Scientist: The target is a YchJ-like middle NTF2-like domain-containing protein from Hyphomonadaceae.

Its sequence is: MTCPCGTGRDYSDCCGRFHAELAVPETAEELMRSRYCAYANQKIDYLVATHDPERLDDFDRLRAGKWARDAEFTRLDILSTARGKTGDETGMVEFIAWFLLEGDLTCHHEKSSFRRLDGKWVYTDGTTKPAASMFASLGRNDACPCASGKKFKKCHGAG

The starting minibinder, 88 residues long, is: MKSLAEQEIEELIRKLRESGSNEEAINIIEDFFDKLDNDEEFKKRFSPENYREVKALVFAYLISALMVGKGPTENIIRDLEELLEKIR

A model of the two together, with the target as the first chain:
């Protein structure tokens, strides 16, 4: 199974190794991709374990189990990064997570902050933009984020 | 004359503007989503297209609130105002 995070690798060789605790993410981007896959696969304990414990009150485990199950995550777009390399203590990853609700396309934009805690990357917090802003930036000849293989204008952008 | 869908979206925006906390706003949106999903008379107030649009929009907010821990109420209000302009 190809990893949902979009690296093109098999899940077991990509984010799955982090979820199985066989490896630890070495960069903020790796952590972010692994948390995206955890939402997509409802690995709630992984989300708790990789959340900054000083900010964990922001994370609602019950809603995570309830709402993430209904989302069909289809594509992850990394828009930008700052720091977050193996030698850094903080990092930022800006992304769009595209998903379907009963076939209707929508998304979550986030500019996420990360820090090292005892040598390991954890997610601290993020800011978001409205979903409509993300659709406005999507090119009409781009592949549709639903992963149908069609151009956006001939798929969810028709109309 | 306003459609029922317009009235419901305007009322949702009003509730969100009057909310005093992120948790209250999330609860308002969860209730709205649950009614769309489970209340056939409420669902009928929307055309099939408007139903799908508003449902996907409020669901996106719930996912964002889950991921960030606090959904900015301004984002959903702005998205709802854009949707309202399309419906009019």

Where do they meet?

Colleague: The binder's helices cover a target surface with aromatic and aliphatic residues, including Y39, W67, F73, F99 and L101, charged ones such as R63 and E102, and a loop around P130. Every structure and binding outcome here is computed, and none is measured experimentally.

Scientist: With binder replacements K55R and N75A, does the design bind less or more avidly than the start?

Colleague: More avidly, by prediction, so it becomes the parent, the design that later replacements build on. R55 keeps lysine's packing against target L101 and its salt bridge to E102. A75 gives up hydrogen bonds to target T128 but lies against T128, K129 and P130, so those bonds seem dispensable. Either replacement could account for the gain.

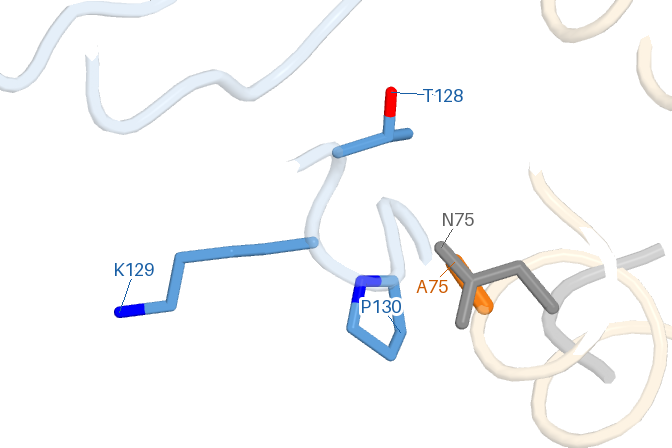
N75A is shown with the old side chain gray, the new one orange, and target T128, K129 and P130 blue. Each close-up shows one of several predicted models, with close polar atoms joined by dashes; a bond that most other predictions lack is treated as absent in the text.

Scientist: Do L62M and I63W reduce the binder's hold?

Colleague: Yes, the predicted hold is reduced, and the parent stays. Both sit in helix 4, where M62 still meets target W67. W63 keeps target W67 and F99, loses A71 and reaches Y39, F73 and H108, while binder S64 stops packing against that histidine. Tryptophan may crowd its neighbours despite its wider reach.

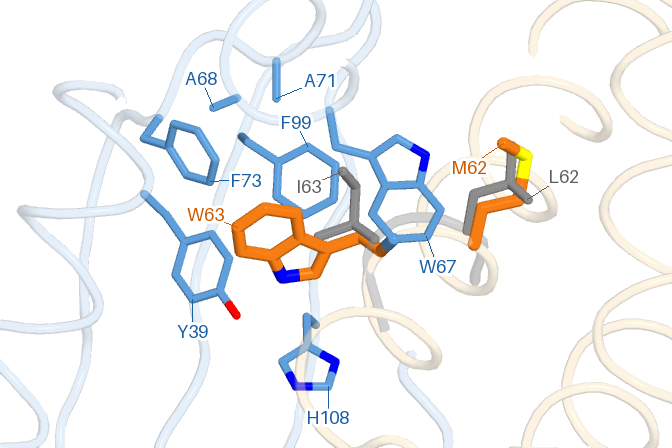
I63W and L62M appear with target Y39, W67, F73, F99 and H108.

Scientist: Do A60M and M67G help or harm binding?

Colleague: They harm predicted binding greatly, leaving no reliable placement for the binder. In the parent, A60 sits against target F99 and T106, and M67 against target Y39, F73 and H108. Methionine may overfill the first spot, while glycine empties the second and could loosen helix 4.

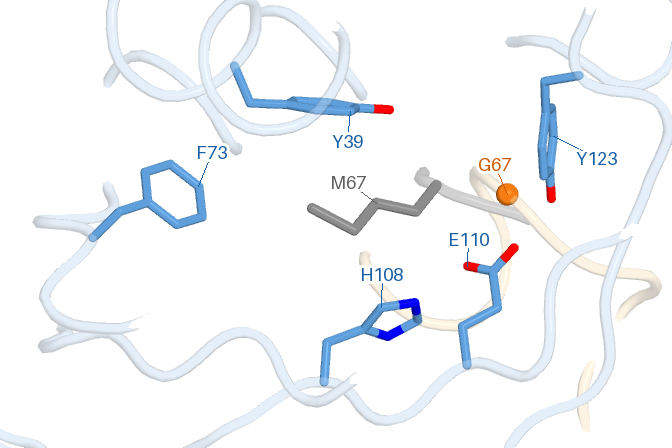
M67G appears with target Y39, F73, H108 and Y123.

Scientist: Does the design with E30M, A75G and E82R bind less or more avidly than the parent?

Colleague: Far less avidly in the prediction, and the binder shifts. M30 in helix 2 keeps contact with target W67 but cannot make glutamate's salt bridges to R63 and K66. G75 loses steady contact with the target loop, and position 82 remains peripheral. Lost charge pairing and lost packing could both contribute.

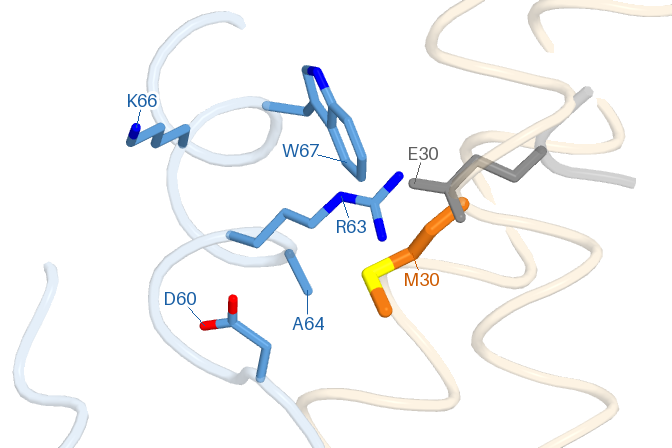
E30M appears with target R63, A64, K66 and W67.

Scientist: Do I26F, L62K and R78K weaken the hold?

Colleague: Yes, the modelled hold is much weaker. Yet the positions keep their respective target partners, R63, W67 and P130, and F26 also reaches W67, so the contacts explain little. One possibility is that lysine at 62 brings charge into a place better suited to hydrocarbon.

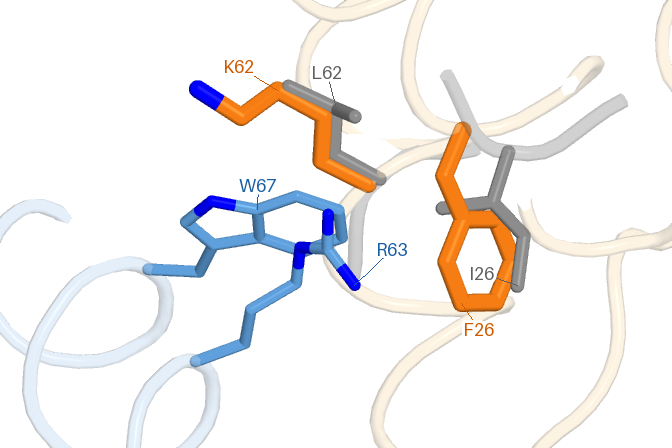
I26F and L62K appear with target R63 and W67.

Scientist: Tell me whether F59I with L62I helps or harms.

Colleague: It does large harm to predicted binding. Binder F59 spans target D70, A71, F99 and L101, whereas I59 loses the first two and picks up T106. I62 still meets target W67. A branched side chain at 59 may be a poor substitute for a broad, flat ring.

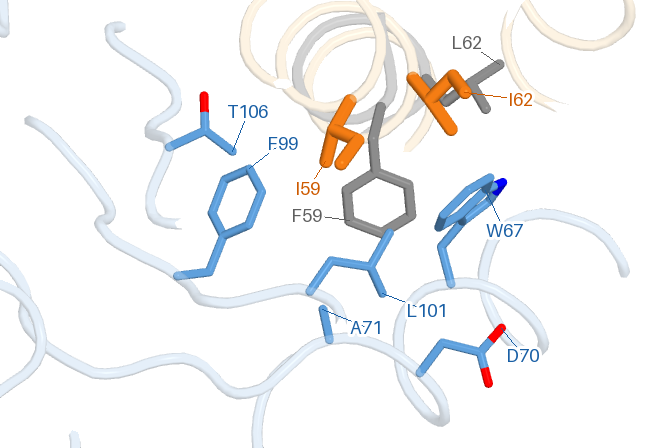
F59I and L62I appear with target W67, D70, A71, F99 and L101.

Scientist: Is binding less or more avid with A75K and D79S?

Colleague: Far less avid, as computed. In helix 5, K75 hydrogen-bonds to the backbone of target T128, but its packing narrows to P130. D79 rests against target P130 and bonds to the backbone of A131 and A132, while S79 makes no lasting contact. That plausibly releases an anchor for this helix.

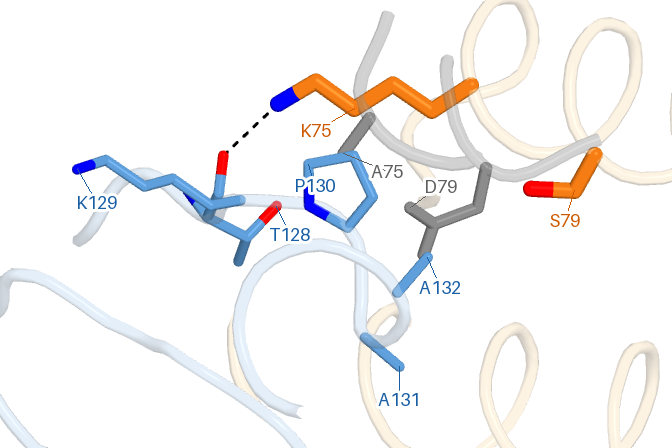
A75K and D79S appear with target T128 through A132.

Scientist: Do F33Y, Y61F and L62W loosen the hold?

Colleague: Yes, the predicted hold falls sharply, and no dependable arrangement emerges. In the parent, these positions touch target L101, T128 and W67, respectively. Tryptophan may be too bulky at 62, but there are no trustworthy new contacts to identify the cause.

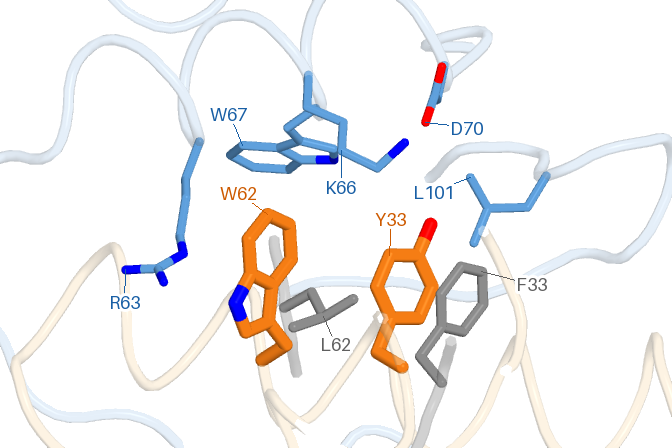
L62W and F33Y appear with target R63, W67 and L101.

Scientist: Do L66R and E82M help or harm?

Colleague: They are predicted to harm binding badly. L66 in helix 4 nestles against target Y39 and A64. R66 bonds to the backbone of target Y39 but brings its positive charge near R63, so repulsion may outweigh the new bond. Binder M67 also loses target F73, while M82 settles against target A132, which glutamate only grazes.

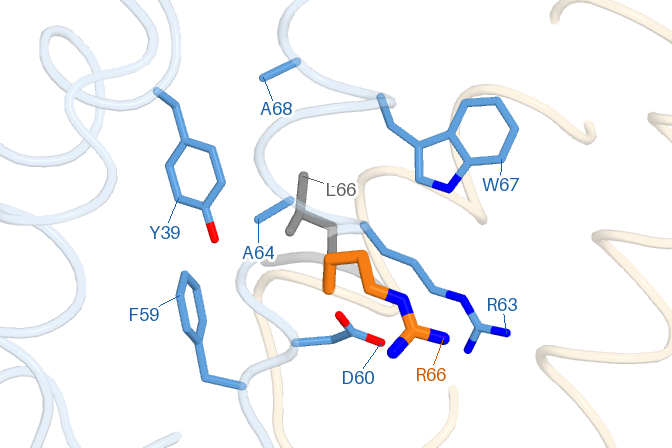
L66R appears with target Y39, D60, R63 and A64.

Scientist: Does the E23W and D79V design bind less or more avidly?

Colleague: Much less avidly, by prediction. W23 lies against target D58 and R63 but forfeits the salt bridge to R63. V79 loses the backbone bonds to target A131 and A132 and finds no stable partner. Both replacements remove a carboxylate whose polar contacts probably matter.

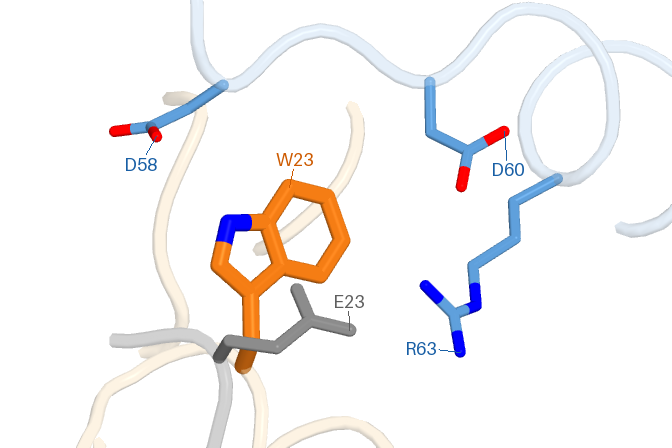
E23W appears with target D58, D60 and R63.

Scientist: Is the hold reduced by F59Y and L62F?

Colleague: Yes, the expected hold is greatly reduced. Y59 keeps the ring's packing and adds hydrogen bonds to the backbone of target W67 and A71, and F62 still meets W67. However, binder E23 and E30 lose their salt bridges to target R63 and K66, respectively. The added bulk may disturb helix 2, offsetting local gains.

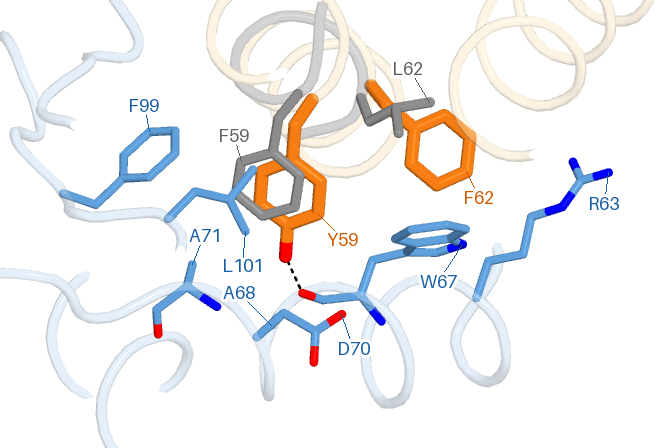
F59Y and L62F appear with target R63, W67, A71 and F99.

Scientist: Do E23R and M67Y help or harm binding?

Colleague: They harm it, in the prediction. R23 loses the salt bridge to target R63 and merely brushes D57. Y67 keeps target Y39 but loses methionine's packing with F73 and H108 and its backbone bond to Y123. A rigid ring may fit this recess less well than a flexible chain.

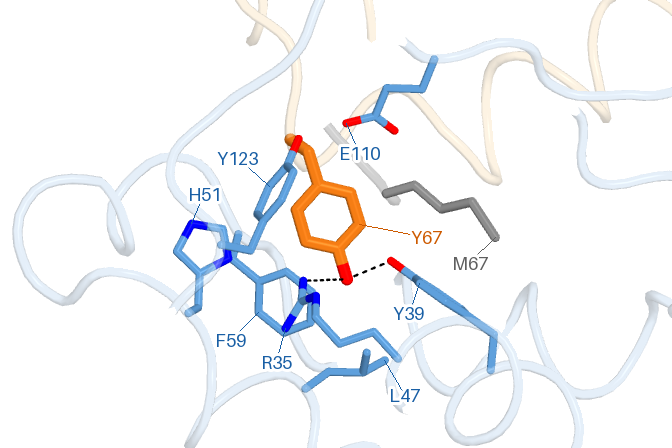
M67Y appears with target Y39, E110 and Y123, with the old binder overlaid on the new pose.

Scientist: With I63H and K70P, is binding less or more avid?

Colleague: Far less avid, as modelled, and the binder's position becomes uncertain. The parent's I63 touches target W67, A71 and F99, a nonpolar patch that may disfavor histidine. Loop residue K70 hardly reaches target D125 and G126, but proline could distort the binder's backbone.

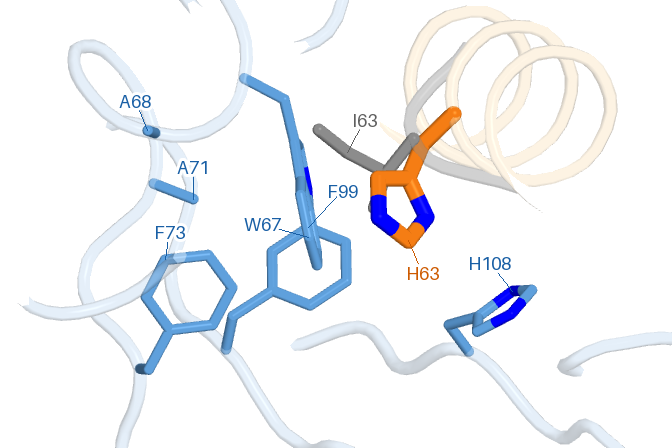
I63H appears with target W67, A71 and F99.

Scientist: Do L62I, L66I and P72V reduce the hold?

Colleague: No, the predicted hold becomes firmer, and this design is the new parent. I62 keeps target W67. I66 keeps target A64 and exchanges Y39 for R63 and W67, while V72 in helix 5 only skims target T128, where proline packs. Binder K70 gains a salt bridge to target D58, though binder E30 loses one to target K66. Closer packing around target W67 may help, but no replacement can be credited alone.

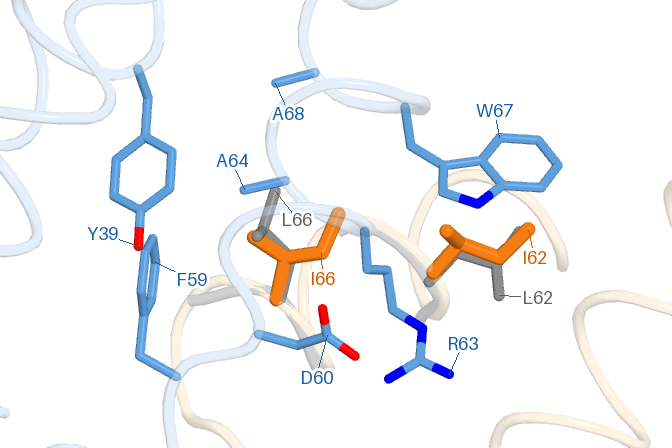
L66I and L62I appear with target Y39, R63, A64 and W67.

Scientist: On that parent, do F59N, I62Y and V68S help or harm?

Colleague: They severely harm predicted binding. N59 gives up the ring's broad packing and scarcely reaches target L101. Y62 meets target R63 instead of W67, and binder E30 also loses that tryptophan. S68 keeps target E110 and G126 and trades T127 for a hydrogen bond to T128, apparently too little compensation.

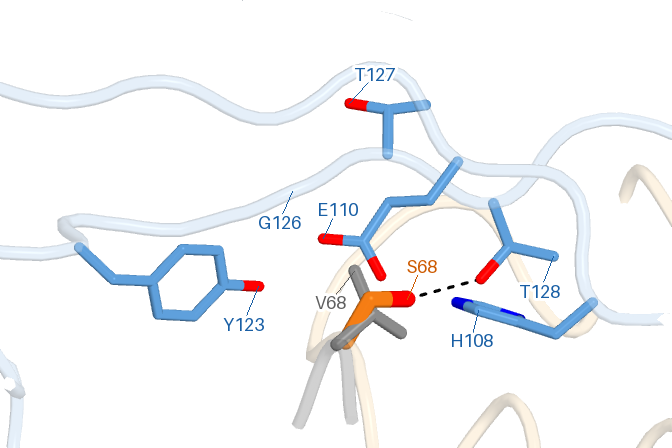
V68S appears with target E110, G126, T127 and T128.

Scientist: Do E30D, R55Q and S64D weaken the hold?

Colleague: Yes, the computed hold is far weaker, with no credible placement. In the parent, E30 bonds to target R63 and W67, R55 pairs with target E102, and S64 hydrogen-bonds to target H108. Shortening the first, neutralizing the second and charging the third could each be costly.

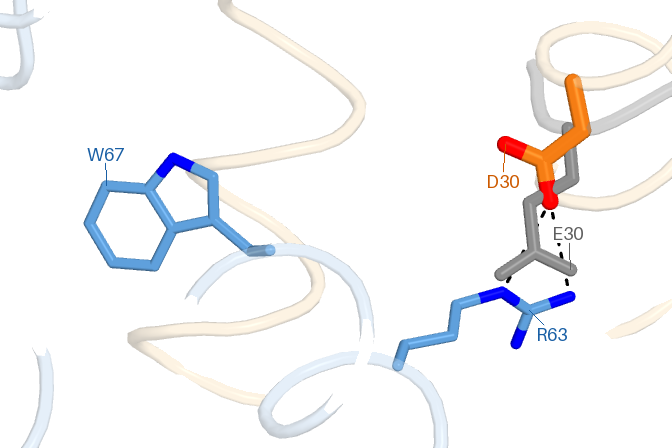
E30D appears with target R63 and W67.

Scientist: Which design comes out best overall?

Colleague: The one carrying K55R, L62I, L66I, P72V and N75A. It is predicted to bind better than the start, with a confidently modelled interface.

Its sequence is: MKSLAEQEIEELIRKLRESGSNEEAINIIEDFFDKLDNDEEFKKRFSPENYREVRALVFAYIISAIMVGKGVTEAIIRDLEELLEKIR

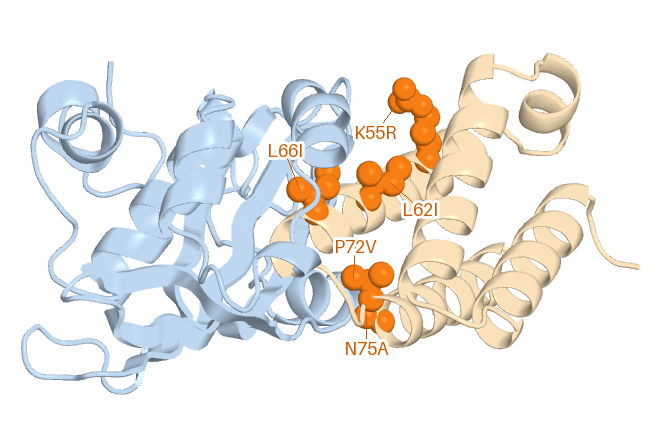
The whole final complex shows the target pale blue, the binder pale orange, and side chains that differ from the start as orange spheres.

Scientist: What does this target want from a binder?

Colleague: The predictions favor a closely fitted, nonpolar face on helix 4: phenylalanine at 59, isoleucines at 62, 63 and 66 around target W67, a small residue at 60, and flexible methionine at 67 against target Y39, F73 and H108.

Around that core, they favor glutamates at 23 and 30 facing target R63, a positive residue at 55 facing target E102, serine at 64 beside target H108, alanine at 75 against the loop, and aspartate at 79 for the backbone of target A131 and A132.

They disfavor extra bulk or charge in the core, trimming binder 59 or 67, and removing those acidic anchors. Because the replacements come in groups, each preference for a single position remains an inference.